Binder substitutions against an archaeal ribonuclease P protein component 4

The site on ribonuclease P protein component 4 from a Candidatus Bathyarchaeota archaeon mixes exposed hydrophobic side chains with charges of both signs, spread over helices, strands and loops. A binder has to cover the nonpolar patches while accommodating the polar groups between them. All structures and binding effects described here were computed, not measured.

Target sequence: MRDKEIKELAMERFRNLLDMASPVFSRDPERARRYVEIALNIAEKVNLRPPSIEKLWICKRCLTPIIPGKTGRVRIRPEHGSKLVITCLECGGIKRIPLSKRKINK

Starting binder: DLKEILKNLGNRMKRMASRFSDRVSEEIESLLNEFKEVVKNYKKYSDQEVIDEASRIYAKFIKLLEKQ

Backbone model:
């Protein structure tokens, strides 16, 4: 199996685990966090670097799946070039993402 | 980019509907369509208004899946 195919399968597994975590969080938060942990471990094991957008809804502090409007609060801060501010309501962790409308090519 | 973030979230909703629902209900399909419209029309509203509406729909969608 080619290296590219291995990483594509791992990325798909990564997404699937994150997708599984959110709907089960209310009934079994520890299982949901375990799914998030496994996803991160898979990525590390195969040297997969998921794009930041794929990790956006993970609290890296407590491994809670961030559900906008439920386990996370999402705000737009217009100062200094507009930022997306995500607050994990489970632990108070804060993530700030620039909303750049232009990207400079390397 | 806010549109890219919204699209990614919508794609996740579609994957979840396929996985967690033995049967796609009209209510699940309605929320998927409602979210798609938010993404389609995002330029008509402020970024905060778009995020608030997307968050409301997404949270409601997750609550429906929890009941399955």
């Amino acid at each position: 199996m080619r290296d590219k195919e291995i990483k594509e399968l791992a990325m798909e597994r990564f997404r699937n685990l994150l997708d599984m975590a959110s709907p089960v969080f209310s009934r079994d938060p520890e299982r949901a966090r375990r799914y998030v942990e496994i996803a991160l471990n898979i990525a590390e094991k195969v040297n997969l670097r998921p794009p930041s957008i794929e990790k956006l809804w993970i609290c890296k502090r407590c491994l809670t799946p961030i559900i906008p409007g439920k386990t996370g609060r999402v705000r737009i801060r217009p100062e200094h070039g507009s930022k997306l501010v995500i607050t994990c309501l489970e632990c108070g962790g804060i993530k700030r993402i620039p909303l750049s409308k232009r990207k400079i090519n390397k | 980019d806010l549109k890219e973030i919204l699209k990614n979230l919508g794609n996740r909703m579609k994957r979840m509907a396929s996985r967690f629902s033995d049967r796609v209900s009209e209510e699940i399909e309605s929320l998927l369509n409602e979210f798609k419209e938010v993404v389609k029309n995002y330029k008509k509203y402020s970024d905060q208004e778009v995020i608030d509406e997307a968050s409301r729909i997404y949270a409601k969608f997750i609550k429906l899946l929890e009941k399955q």

The 68-residue minibinder met the target through helices 1 and 3. Each variant was compared with its parent, the best design up to that point, and substitutions always refer to the binder.

Arg19Gln + Phe20Leu + Glu66Arg came out behind in the prediction. In helix 1, Gln19 lost arginine's hydrogen bond to target Asn16, and Leu20 gave up the ring's packing against target Met20 and Pro23. In helix 3, Arg66 traded a salt bridge with target Lys70 for a like charge near target Arg27. Any of these could have contributed.

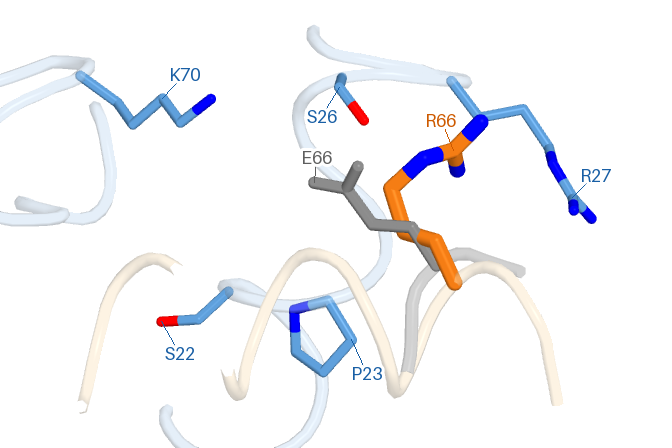
Glu66Arg near target Ser26, Arg27 and Lys70, with the old side chain gray, the new one orange and target residues blue. Only one of the repeated predictions is pictured each time, with dashes for its possible hydrogen bonds; the text goes by what most predictions agree on, which may be fewer bonds.

Ile51Val, in helix 3, left predicted affinity about the same. Valine still packed against the target's strand residues Val74 and Ile76, so isoleucine's extra carbon seemed dispensable. The parent was kept.

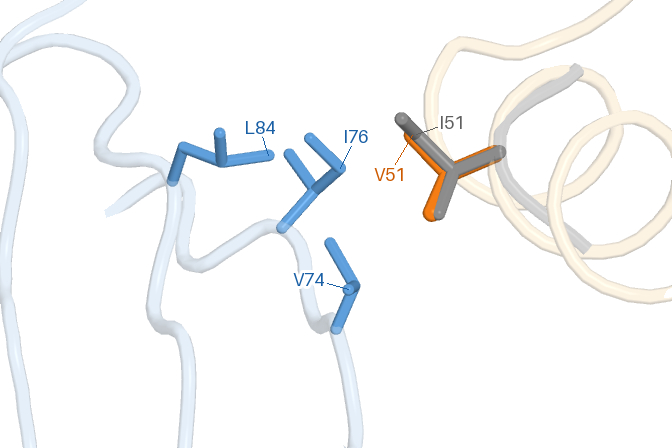
Ile51Val beside target Val74, Ile76 and Leu84.

Glu4Leu was also computed to be neutral and was not adopted. Glutamate in helix 1 had rested against target Ile53, whereas leucine only grazed it, offering little new hydrophobic contact.

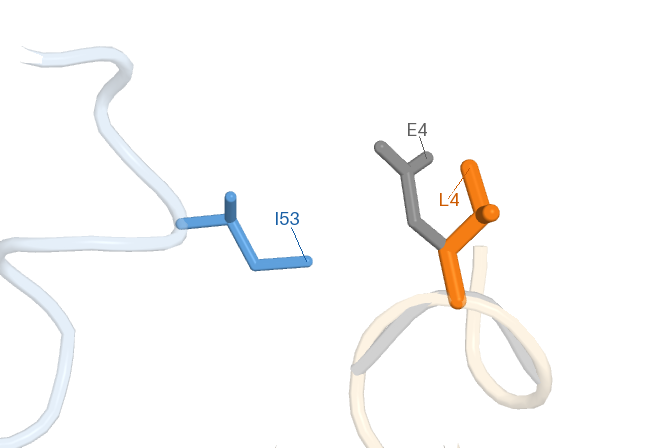
Glu4Leu beside target Ile53.

Asn8Tyr raised predicted affinity and became the parent. Asparagine in helix 1 had packed against target Ile53 and hydrogen-bonded to target Glu54. Tyrosine kept both interactions and added packing against target Glu54 and Trp57. The gain probably came from covering more of this target helix without giving up the polar bond.

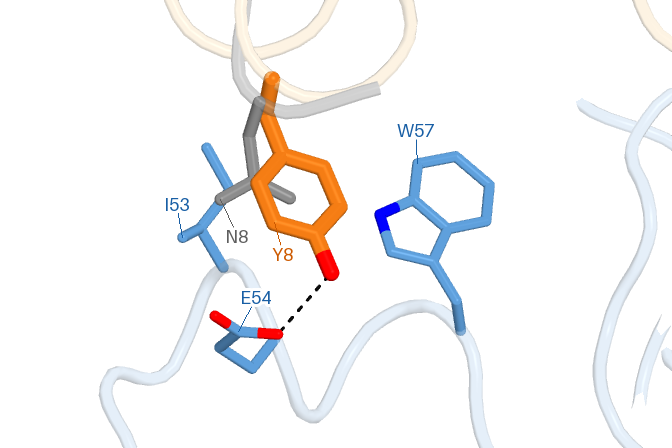
Asn8Tyr with target Ile53, Glu54 and Trp57.

For Ile5Val + Leu9Ala + Ser55Gly, predicted affinity was much lower. Val5 shifted from target Trp57 to Leu56, Ala9 still met that tryptophan with a far smaller side chain, and Gly55 in helix 3 hardly reached target Pro68, which serine had packed against. Thinner packing is a plausible cause, as is glycine's tendency to destabilize helices.

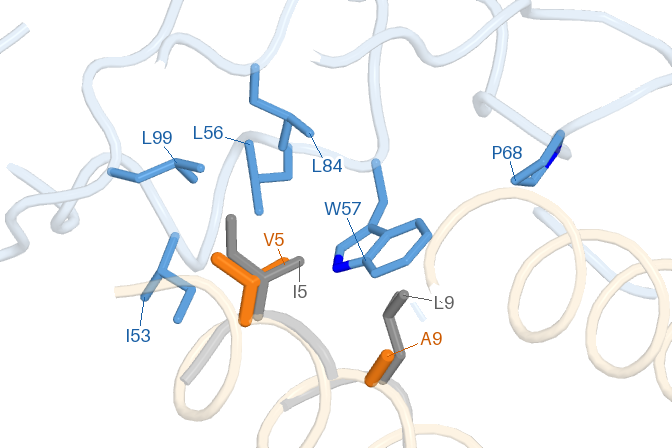
Ile5Val and Leu9Ala near target Leu56, Trp57 and Pro68.

Arg12Lys made no appreciable difference in the prediction, and arginine stayed. Lysine kept the salt bridge from helix 1 to target Asp19 but lost the packing against target Leu18 and the hydrogen bond to its backbone. Those extra contacts apparently mattered little.

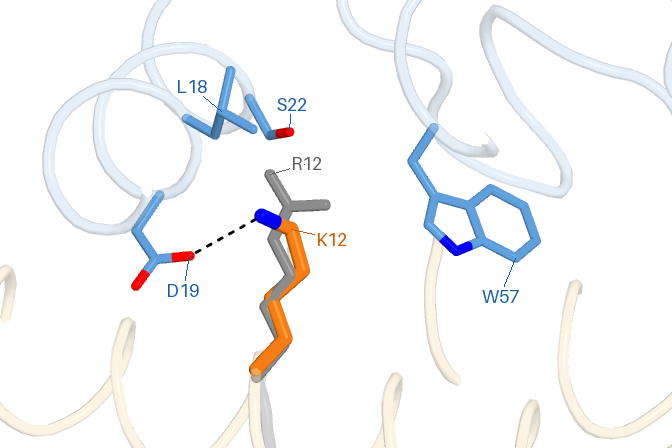
Arg12Lys with target Leu18, Asp19 and Ser22.

Ile5Phe was computed to be strongly unfavorable. Isoleucine had packed against target Trp57, and phenylalanine reached target Leu56 and Leu84 as well, while binder Arg12 moved from target Leu18 to Trp57. The added contacts do not explain the loss, though the rigid ring may have disturbed the seating of helix 1.

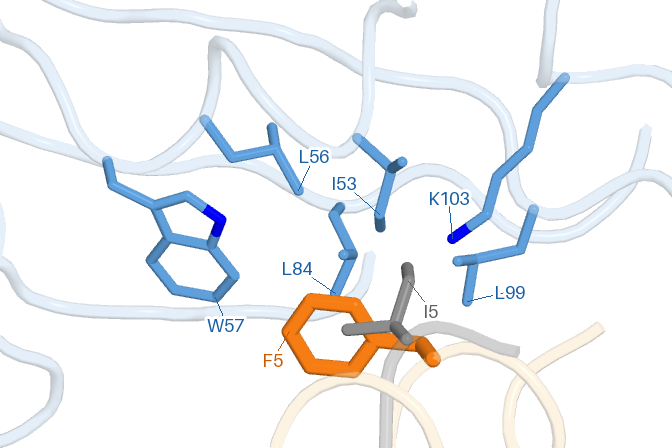
Ile5Phe among target Leu56, Trp57 and Leu84.

Tyr8Glu + Asp47Glu + Glu66Tyr fell far behind in the prediction. Glu8 lost the ring's contact with target Trp57 and put a negative charge beside target Glu54. Tyr66 lay against target Ser26 and Arg27 but could not keep the salt bridge to target Lys70. Glu47, in helix 3, touched target Ile76 as aspartate had, making the other two substitutions likelier causes.

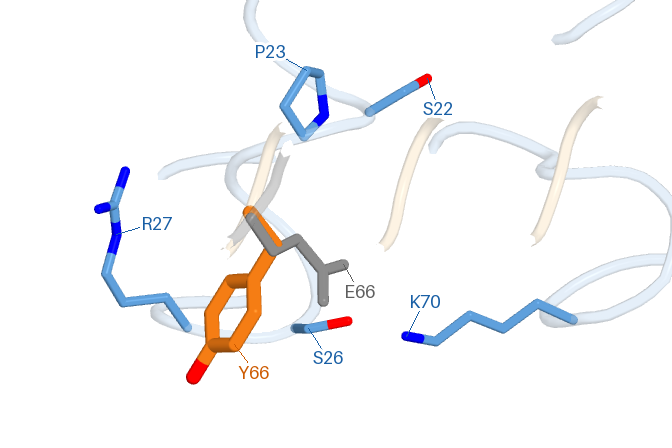
Glu66Tyr near target Ser26, Arg27 and Lys70.

Predicted affinity was lower for Phe20Ala + Asp52Glu + Glu66Ile. Alanine was too short to reach target Met20 and Pro23. Ile66 touched target Pro23 and Arg27 but lacked glutamate's hydrogen bonds and salt bridge. Position 52, in helix 3, went from brushing target Val74 to no lasting contact. The losses at 20 and 66 looked more important but could not be separated.

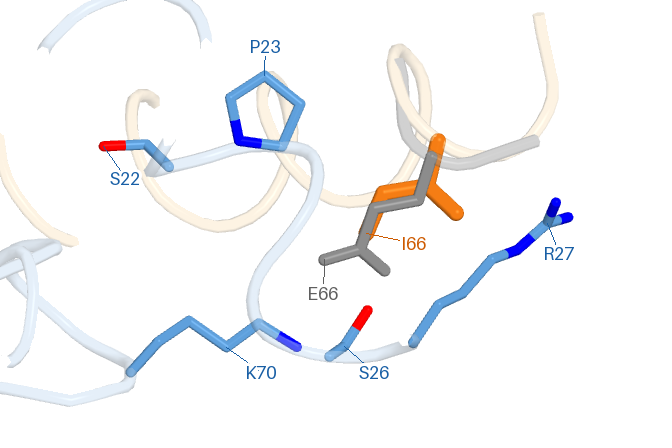
Glu66Ile near target Pro23, Arg27 and Lys70.

Lys3Leu came out level in the prediction and was not kept. Neither residue at this helix 1 position held a contact with the target, consistent with the lack of effect.

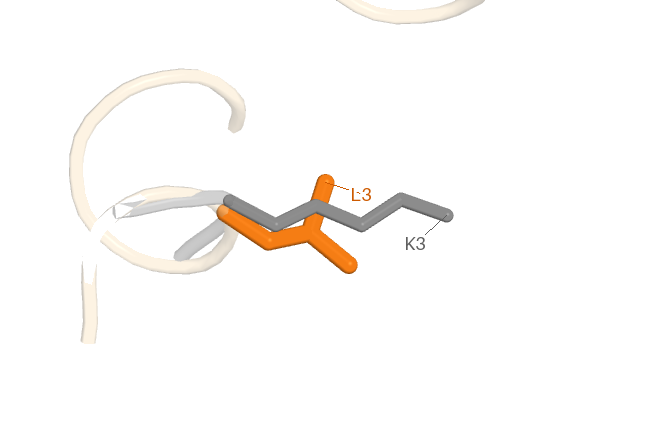
Lys3Leu, with no target residue close enough to be drawn.

Tyr8Ala + Arg19Met + Tyr58Leu came out far behind in the prediction, and the modelled pose changed. Ala8 kept only target Ile53 of tyrosine's partners. Met19 left target Asn16 and Asp19 for Ser22 and Pro23, while Leu58 in helix 3 left target Ile67 and Pro68 for Val74 and Ile76. Removing two aromatic rings may have let the binder slip, so these contacts said little about each substitution alone.

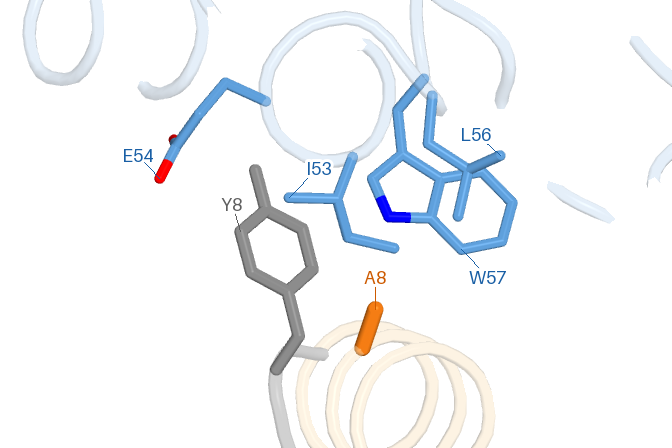
Tyr8Ala with target Ile53, Glu54 and Trp57.

Leu2Val + Arg19Met + Lys63Thr was computed to be favorable, and all three passed into the new parent. Met19 gave up arginine's hydrogen bond to target Asn16 and salt bridge with target Asp19, instead packing against both residues and target Met20. Thr63, in helix 3, hydrogen-bonded to target Lys70, where lysine had made no stable contact. Val2 skimmed target Ile76 and Leu99, which leucine had not. Both the nonpolar packing and the new hydrogen bond could have helped, but neither was tested alone.

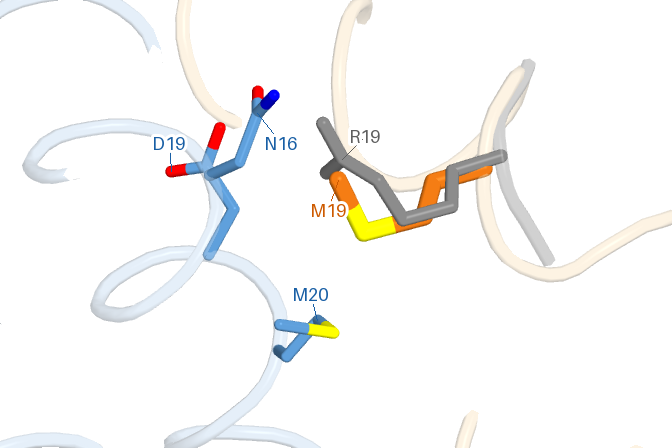
Arg19Met with target Asn16, Asp19 and Met20.

Leu65Phe lowered predicted affinity. Leucine, near the end of helix 3, had packed against target Pro23, but the larger ring made only glancing contact. Shape seemed to count for more here than hydrophobic bulk.

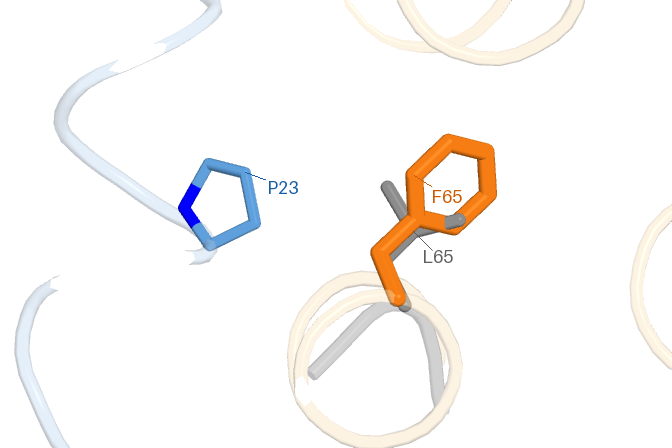
Leu65Phe beside target Pro23.

Tyr58Leu on its own was computed to be strongly unfavorable, and the complex could not be modelled with confidence. Tyrosine had lain against Ile67 and Pro68 in a target loop. Leucine's contacts could not be read, but the result suggested that tyrosine anchored helix 3, and that its removal contributed to the earlier change of pose.

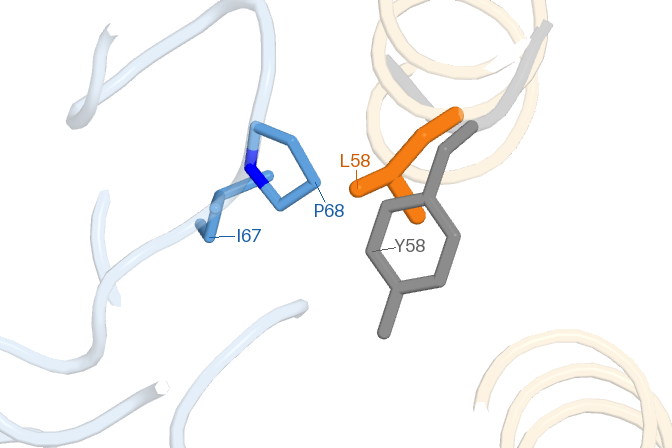
Tyr58Leu laid onto the parent's pose, with target Ile67 and Pro68.

With Glu4Trp + Leu9Ile + Glu66Leu, predicted affinity dropped sharply. Trp4 contacted target Lys101 in place of Ile53, and Ile9 kept target Trp57 but lost Pro68. Leu66 packed against target Pro23 and Val24, without the salt bridge to target Lys70. With both helices altered, no single cause could be assigned.

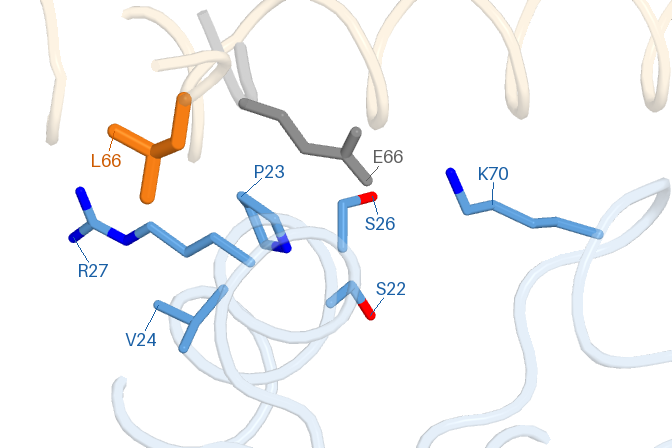
Glu66Leu near target Pro23, Val24 and Lys70.

Glu66Val alone came out behind in the prediction. Valine retained target Pro23 but lost the packing against target Ser26, the backbone hydrogen bond with target Arg27 and the salt bridge with target Lys70. This supported a preference for an acid beside these basic residues, consistent with every earlier replacement at 66.

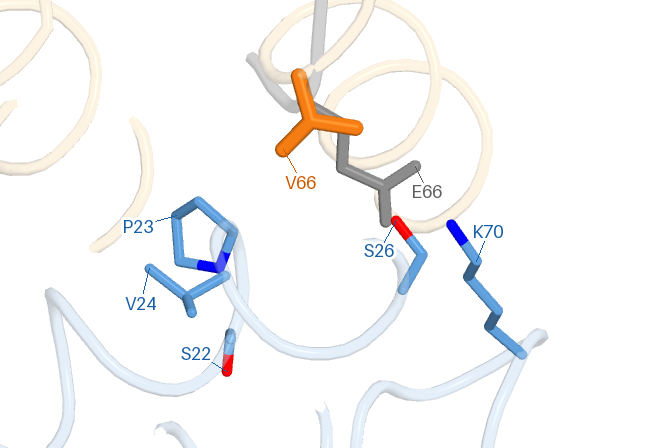
Glu66Val near target Pro23, Ser26 and Lys70.

Arg15Asn left predicted affinity essentially unchanged and was not adopted. The binder's arginine, in helix 1, had formed a salt bridge with target Asp19 while sitting close to the target's own Arg15. Asparagine scarcely reached either, so lost attraction and relieved repulsion may have cancelled.

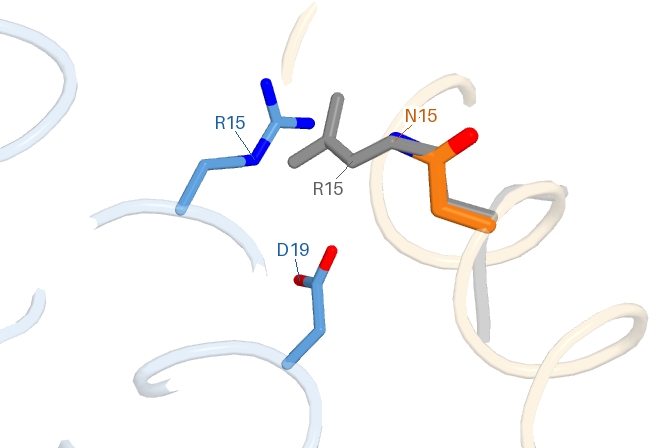
Arg15Asn with target Arg15 and Asp19.

Phe20Ile + Gln48Met + Ser55Phe gave much lower predicted affinity. Ile20 lost the ring's contacts with target Met20, Pro23 and Val24. Met48, in helix 3, packed against target Arg75 and Ile76 but could not reproduce glutamine's hydrogen bonds to the backbone of target Val74 and Ile76. Phe55 kept target Pro68 and reached Val74, possibly displacing binder Ile51, which lost that contact. The individual costs remained unresolved.

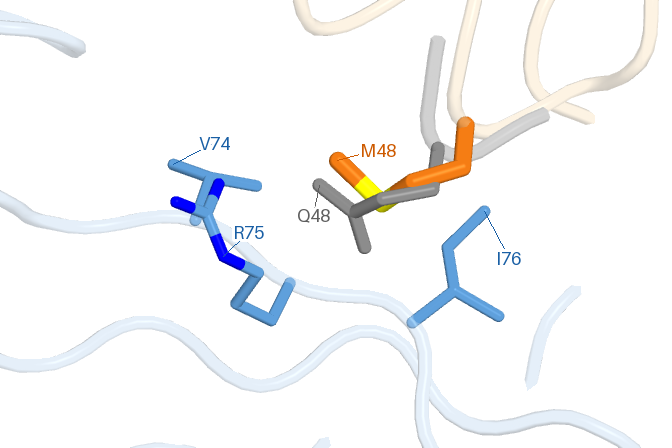
Gln48Met with target Val74, Arg75 and Ile76.

The best design carried Leu2Val + Asn8Tyr + Arg19Met + Lys63Thr. It came out ahead of the starting binder in the prediction, with a confidently modelled interface.

Final binder: DVKEILKYLGNRMKRMASMFSDRVSEEIESLLNEFKEVVKNYKKYSDQEVIDEASRIYAKFITLLEKQ

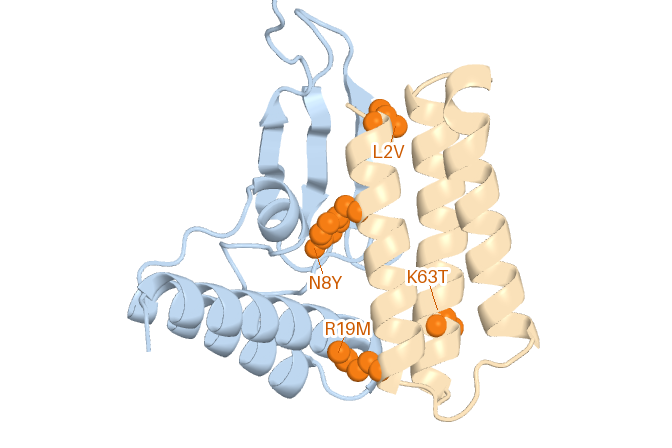
The final complex, with the target pale blue, the binder pale orange and side chains that differ from the start as orange spheres.

The predictions favored two binder tyrosines: Tyr8 across target Ile53, Glu54 and Trp57, and Tyr58 against target Ile67 and Pro68. They preferred aliphatic Ile5 beside target Trp57 and Leu65 on target Pro23, with phenylalanine to be avoided at both. At 66 they favored glutamate paired with target Lys70 over the nonpolar, aromatic or basic alternatives tried.

Evidence from combined substitutions was less direct, but supported keeping Leu9 and Phe20 for hydrophobic packing, Gln48 for bonding to the target's strand backbone, a small Ser55, and Val2, Met19 and Thr63 as a set. It also argued against an acid at 8, beside target Glu54. Lysine at 12, asparagine at 15, valine at 51 and leucine at 3 or 4 were tolerated. Overall, the predictions favored added packing that preserved existing polar bonds, as at position 8, while bulk alone was no reliable route to higher computed affinity.